Side-chain choices for a nanobody against a GAF domain-containing protein

The starting design is a 121-residue nanobody (VHH), modelled with all three CDR loops against a GAF domain-containing protein from an Actinomycetes bacterium. Every structure described here, like every gain, loss or tie, is computed rather than measured. Residues are numbered sequentially along each chain, not by an antibody scheme.

Target sequence: MDLDEYIAATVARLHRDERSFDWVGVYVVEGDTLVLGPYEGKPTDHDSIPAGQGVCGAVAASGLTEIVPDVRIRPGHIACDLNTRSEVVVPIVVRGEVFGVLDVDSDTLDAFGEREVGVIERAAKEIAARV

Starting design: QVQLQESGGGLVQAGGSLRLSCAASRSDDIFLSMNWYRQPPGMQRELVATISIFGRIKYADSVKGRFTISRDRARNTVYLQMNSLKPEDTGVYYCNAHVYDRGSYKFENYWGQGTQVTVSS

The two are predicted to dock like this:
């Protein structure tokens, strides 16, 4: 299975299998931007995100998972959809470099506990292994 | 290093068609996007069409509905089908690839040498 097919299948599985995962997508690093890859959920206007912008940009820069229990009080949050209440962004790290990020949004406040974060982090590691 | 080779340019009358090809050298690297740019006479290079590894396609407004980008993964080749050509489509057409180099874990940007397209009225 090619990398793009694997990423699309992973995103679709997360969106299908997890009730609170209302939007699931991957952004890949290209220079100083994050470029949208496969996603499931409502369409987004954010085909690209400048480095350091939003939660996705912050995670790409830091290489560290960010859990946002309430997007409305997180400075610099970039809204994909008006209904979004919480977000988790996990880096896809390949041999110490950020290849991209796995971004999961929920319409439910504080939707991401240890189990949900673990599912997302495992998926990011599986994608990284295929790079 | 990835090498890109364009072909298919030439002289065509307005209203005609051309198909450009860009073959990429074999590589274990990940081609994140493959793109067509053009440089009209005396002007700056401009994006014409892009296709991502994920199949996402974008076109410049000036070519929408007339040009179609496509990719043959088995041949590692990207195509630009250009229909209903106009004199303003004249220029040198360049293939471009954004690549993740698996050996160095670095993002790279490669360009072909260009192929001339001339559309006569």
């Amino acid at each position: 299975m090619d990398l793009d097919e694997y990423i699309a299948a992973t995103v679709a599985r997360l969106h299908r299998d997890e009730r609170s995962f209302d939007w699931v997508g991957v952004y890949v690093v290209e220079g100083d931007t994050l470029v949208l890859g496969p996603y499931e959920g409502k369409p987004t206007d954010h085909d690209s995100i400048p480095a350091g912008q939003g939660v996705c940009g912050a995670v790409a820069a830091s290489g560290l998972t960010e859990i946002v229990p309430d997007v409305r009080i997180r400075p610099g949050h970039i809204a994909c959809d008006l209904n979004t209440r919480s977000e988790v962004v996990v880096p896809i790290v390949v041999r110490g470099e950020v290849f991209g990020v796995l971004d999961v949004d929920s319409d439910t406040l504080d939707a991401f506990g240890e189990r949900e974060v673990g599912v997302i982090e495992r998926a990011a590691k599986e994608i990284a292994a295929r790079v | 290093q990835v090498q890109l080779q364009e072909s298919g340019g030439g002289l065509v009358q307005a209203g005609g068609s051309l198909r450009l090809s860009c073959a990429a050298s074999r590589s274990d690297d990940i081609f994140l996007s493959m793109n067509w740019y053009r440089q009209p006479p005396g002007m700056q290079r401009e994006l014409v069409a892009t296709i991502s590894i994920f199949g996402r396609i974008k076109y410049a407004d000036s070519v929408k509905g007339r040009f179609t980008i496509s990719r043959d993964r088995a041949r590692n080749t990207v195509y630009l089908q250009m229909n209903s050509l106009k004199p303003e489509d004249t220029g040198v057409y360049y293939c471009n690839a954004h690549v993740y180099d698996r050996g160095s874990y670095k993002f790279e940007n490669y360009w072909g040498q260009g192929t001339q397209v001339t559309v006569s009225s």

In CDR1, Ile30 lies against target Leu3 and Val131, and Leu32 against Val28, Glu30 and Phe99. CDR2 sets Ile53 beside target Asp4 and Phe54 between a helix and neighbouring strands, while Arg56 hydrogen-bonds to the backbone of target Gly37. Binder Lys58 and framework Arg73 form salt bridges with target Asp47 and Asp4, respectively. CDR3 meets the target through His98, Tyr100, Arg102, Tyr105 and Phe107. Each mutant is built on and compared with the best design so far, called the working design.

Should the binder carry Arg102Tyr, its predicted affinity for the target falls sharply. In CDR3, Arg102 donates a hydrogen bond to the backbone of target Arg130. With tyrosine there, the nanobody cannot be placed with confidence, so the lost bond is only a possible cause. The starting design stays.

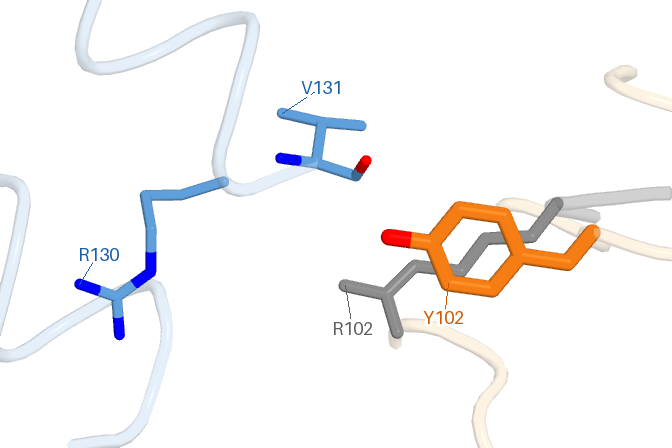
Arg102Tyr beside target Arg130 and Val131, with the old side chain in gray, the new one in orange and target residues in blue. Only one of the repeated predictions is pictured each time, with dashes for its possible hydrogen bonds; a bond that most other predictions lack is treated as absent in the text.

The modelled interface after Ile53Tyr is plausibly as stable as before. Isoleucine at this CDR2 position touches Asp4 in a target helix, and the larger ring reaches Leu3 as well. Elsewhere, binder Ile30 gains contact with target Phe99, while binder Leu32 loses target Glu30. These shifts may cancel, and the mutation is not kept.

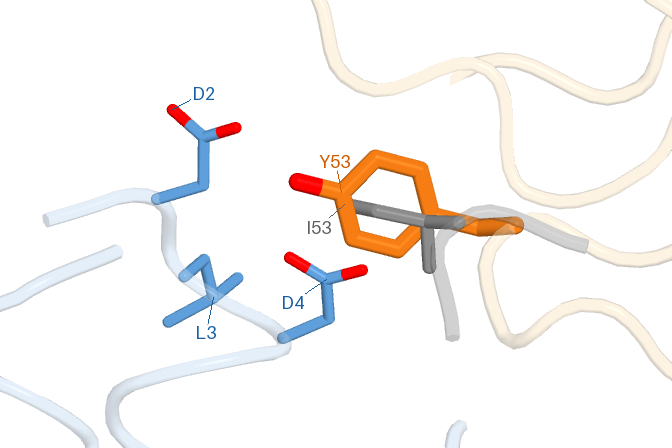
Ile53Tyr with target Asp2, Leu3 and Asp4.

Checked in silico, Tyr100Val looks like a downgrade. The CDR3 tyrosine rests against target Phe99 and Val131, whereas the mutant has no reliable binding orientation. Valine is hydrophobic but is probably too short to cover the same surface. Tyr100 remains in the working design.

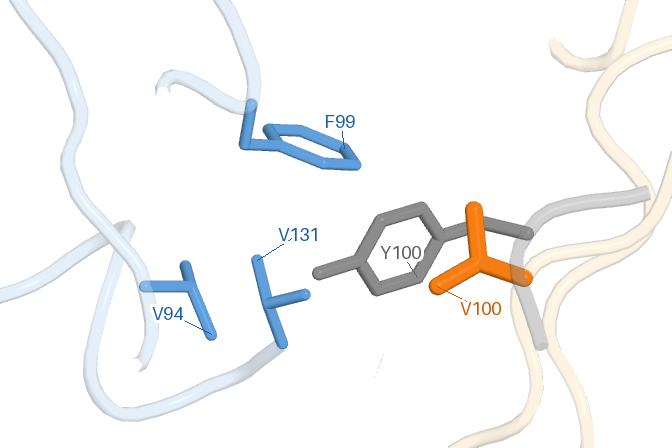
Tyr100Val with target Val94, Phe99 and Val131.

In the calculations, Ile53Met appears to boost binding. Methionine keeps the contact with target Asp4 and extends to Leu3, although binder Leu32 loses touch with target Val28. Tyrosine reaches the same residues without benefit, so reach alone cannot explain the gain. A flexible, unbranched chain may simply fit the helix better. Ile53Met enters the working design.

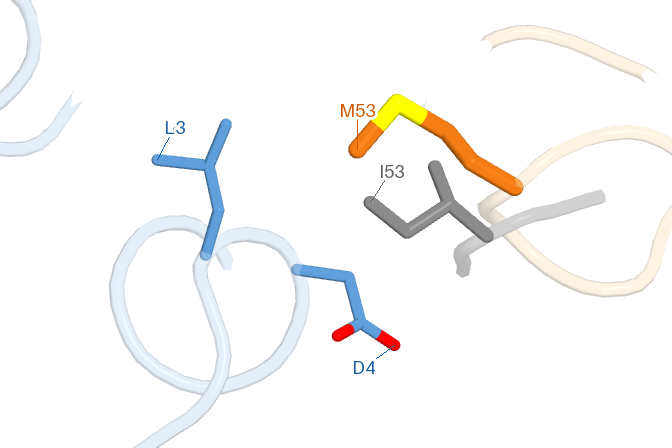
Ile53Met with target Leu3 and Asp4.

Relative to the working design, Leu32Lys makes the predicted interaction much weaker. The CDR1 leucine now leans on target Phe99, and the lysine mutant yields no trustworthy arrangement of the complex. Placing a charge against this nonpolar surface likely costs more than nearby target Glu30 can repay. The mutation is dropped.

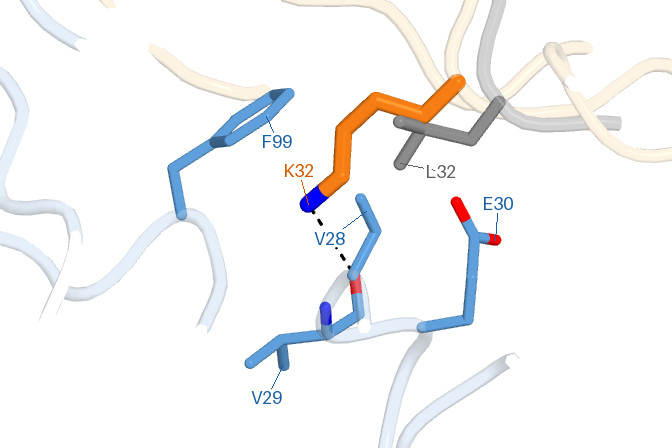
Leu32Lys with target Val28, Val29, Glu30 and Phe99.

For the Phe54Tyr mutant, computed affinity declines. In CDR2, Phe54 nestles among target Asp4, Ile7, Val28, Gly37 and Pro38. With tyrosine, the nanobody sits differently, and the ring keeps Asp4, Val28 and Gly37 but loses Ile7 and Pro38. The site seems to accommodate even one added hydroxyl poorly, and Phe54 stays.

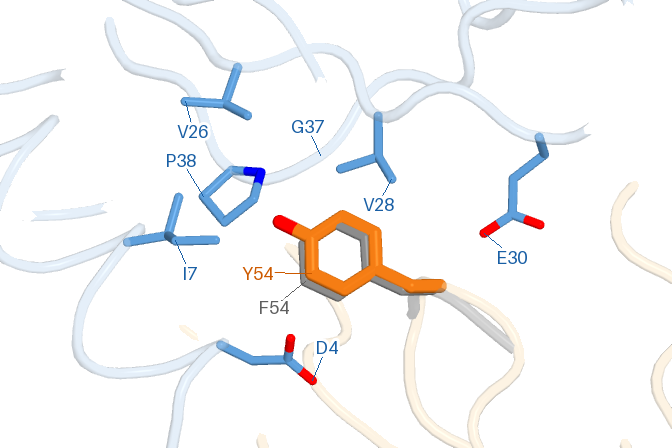
Phe54Tyr, with the old binder laid onto the new pose, among target Asp4, Ile7, Val26, Val28, Glu30, Gly37 and Pro38.

Should the binder carry Arg102Tyr now that Met53 is in place, its affinity is expected to fall. Here the arginine both bonds to the backbone of target Arg130 and lies against Val131. Tyrosine preserves only the Val131 contact, suggesting that packing alone does not replace what arginine offers. The working design is unchanged.

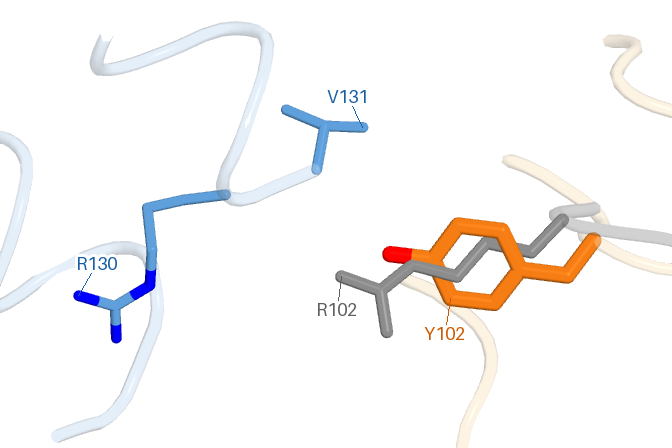
Arg102Tyr with target Arg130 and Val131.

The modelled interface after Arg102Asn is plausibly less stable. Asparagine gives up target Arg130 and Val131 and only grazes Arg95, and a new contact between binder Phe107 and target Val98 does not compensate. An amide can donate hydrogen bonds, but this one probably lacks the necessary reach. Arg102 is retained.

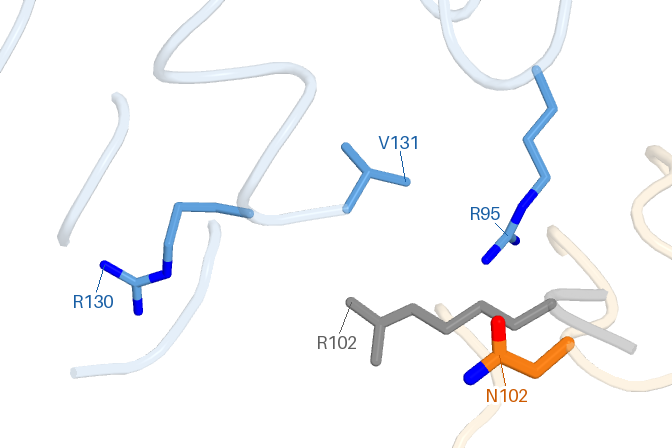
Arg102Asn with target Arg95, Arg130 and Val131.

Tested computationally, Phe107Asn looks like a step down. The CDR3 phenylalanine lies against target Phe99, and asparagine trades this for a hydrogen bond to the backbone of target Val29. Polar groups must shed water to pair, so the bond may be worth less than the aromatic packing it replaces. The mutant is set aside.

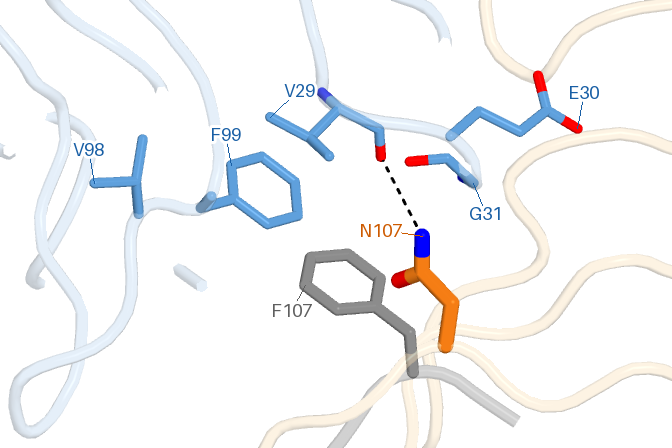
Phe107Asn with target Val29, Glu30, Gly31, Val98 and Phe99.

According to the prediction, Phe107Trp appears to compromise binding. The larger ring meets target Glu30 instead of Phe99. Binder Leu32 and Tyr105 gain contacts with target Val28 and Val94, respectively, but binder Arg102 loses its hold on Arg130 and Val131. The extra bulk seems to disturb the seating of CDR3, and Phe107 stays.

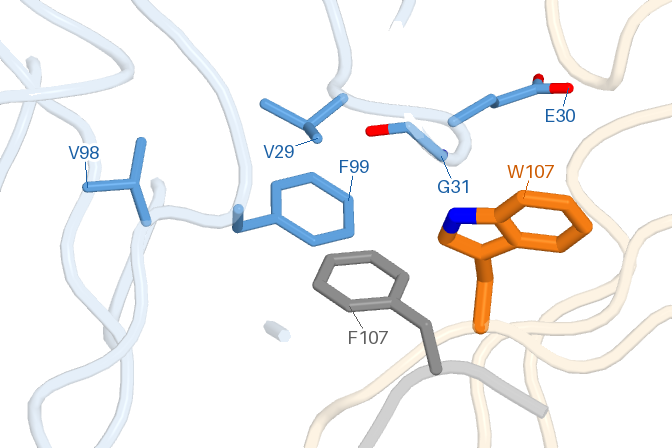
Phe107Trp with target Val29, Glu30, Gly31, Val98 and Phe99.

Relative to the working design, Leu32Ile makes the computed interaction stronger. Where leucine touches only target Phe99, isoleucine also meets Val28 and Glu30, restoring contacts seen in the starting design. Binder Lys58 also gains a hydrogen bond to target Ser48. The two side chains are isomers, so the benefit likely comes from shape, with branching nearer the backbone suiting these strands. Leu32Ile is carried forward alongside Ile53Met.

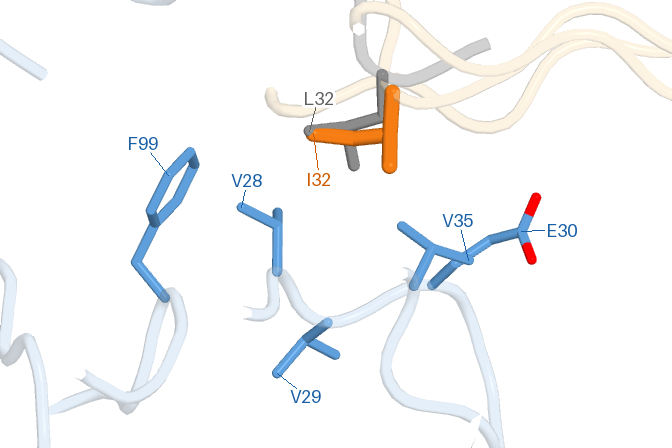
Leu32Ile with target Val28, Val29, Glu30, Val35 and Phe99.

For the Phe54Glu mutant, predicted affinity declines steeply. The ring that fits among target Asp4, Ile7, Val28, Gly37 and Pro38 is gone, and no dependable binding mode emerges. Glutamate would put a negative charge in a largely nonpolar site beside Asp4. Together with the tyrosine result, this suggests that polarity is unwelcome here. Phe54 is kept.

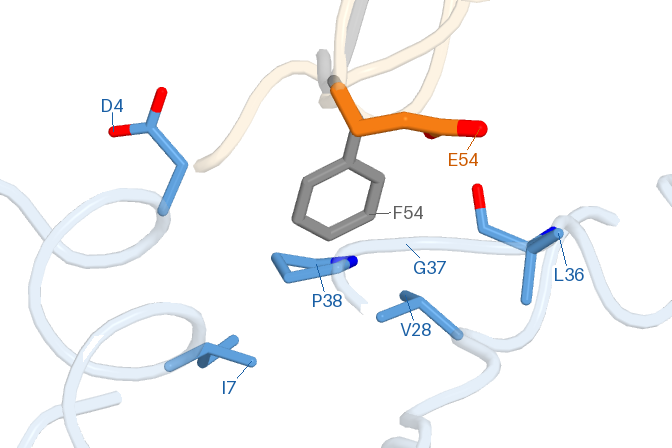
Phe54Glu, laid onto the earlier design's pose, among target Asp4, Ile7, Val28, Leu36, Gly37 and Pro38.

Should the binder carry Tyr100Phe, its predicted affinity rises. Tyrosine at this stage contacts target Val94, Phe99 and Val131, and phenylalanine keeps these while adding Glu97. That glutamate also gains a salt bridge with binder Lys106 and contact with binder Phe107. Removing the hydroxyl may let CDR3 settle more closely against the target strand. The mutation joins the working design.

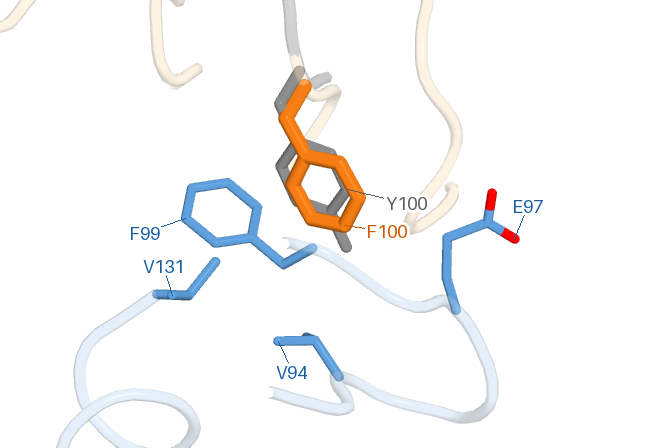
Tyr100Phe with target Val94, Glu97, Phe99 and Val131.

The modelled interface after Phe107Tyr is plausibly far less stable. Phe107 now touches target Val29, Glu97 and Phe99. Tyrosine keeps Val29 and Glu97 but exchanges packing against Phe99 for hydrogen bonds to the backbones of Val98 and Phe99. All three replacements here lose that packing, which suggests it matters, though the contacts do not explain so large a drop. The mutation is not kept.

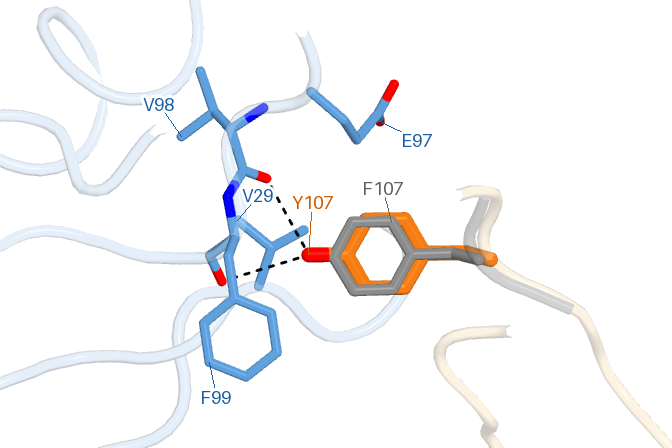
Phe107Tyr with target Val29, Glu97, Val98 and Phe99.

Checked in silico, Phe100Val looks like a major downgrade. The ring spans target Val94, Glu97, Phe99 and Val131, whereas valine makes no lasting contact. Binder Ile30 also loses target Phe99, Phe107 loses Val29, and Arg102 loses its bond to Arg130. A hydrogen bond from binder His98 to target Glu30 and contact between binder Tyr105 and target Val131 do not make up the difference. The ring probably helps seat its neighbours, and it stays.

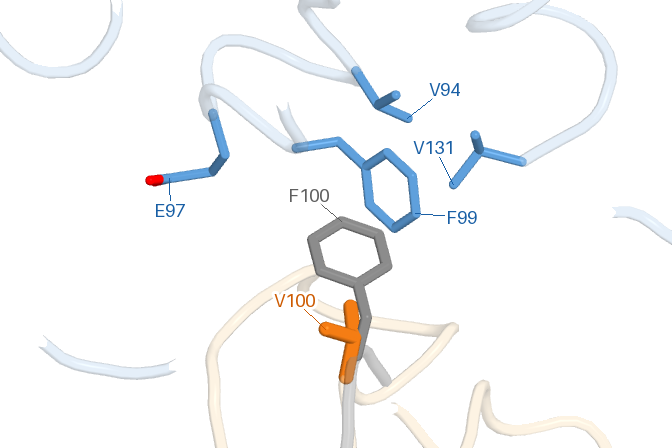
Phe100Val with target Val94, Glu97, Phe99 and Val131.

In the calculations, Tyr105Val appears to be neutral. Valine touches target Val94 and Arg95 just as tyrosine does, so this CDR3 position seems not to need a ring. Binder Arg102 loses its bond to target Arg130 and binder Lys106 its salt bridge to target Glu97, a hint that neither link is decisive. The mutation is not adopted.

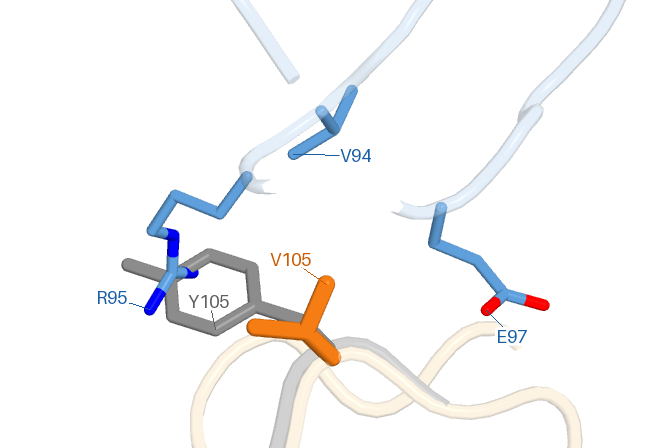
Tyr105Val with target Val94, Arg95 and Glu97.

The best design overall combines Leu32Ile, Ile53Met and Tyr100Phe. It is predicted to bind far better than the starting design, and its interface is modelled with confidence.

Final design: QVQLQESGGGLVQAGGSLRLSCAASRSDDIFISMNWYRQPPGMQRELVATISMFGRIKYADSVKGRFTISRDRARNTVYLQMNSLKPEDTGVYYCNAHVFDRGSYKFENYWGQGTQVTVSS

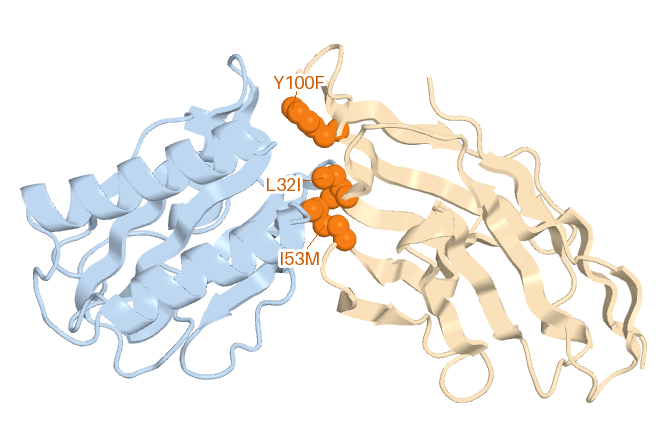
The whole final complex, with the target in pale blue, the binder in pale orange and the side chains changed by Leu32Ile, Ile53Met and Tyr100Phe as orange spheres.

The predictions favor a binder that covers this target's nonpolar surfaces with closely fitting hydrophobic side chains. Phenylalanine is preferred at binder position 54, against target Ile7, Val28 and Pro38, and at positions 100 and 107, around target Phe99. Isoleucine suits position 32, and flexible methionine suits position 53 beside target Leu3. Arginine fares best of the residues tried at 102, while 105 tolerates valine. The changes to avoid are charge at 32 or 54, a ring hydroxyl at 54, 100 or 107, a small side chain at 100, and either extra bulk or a trade of packing for backbone hydrogen bonds at 107.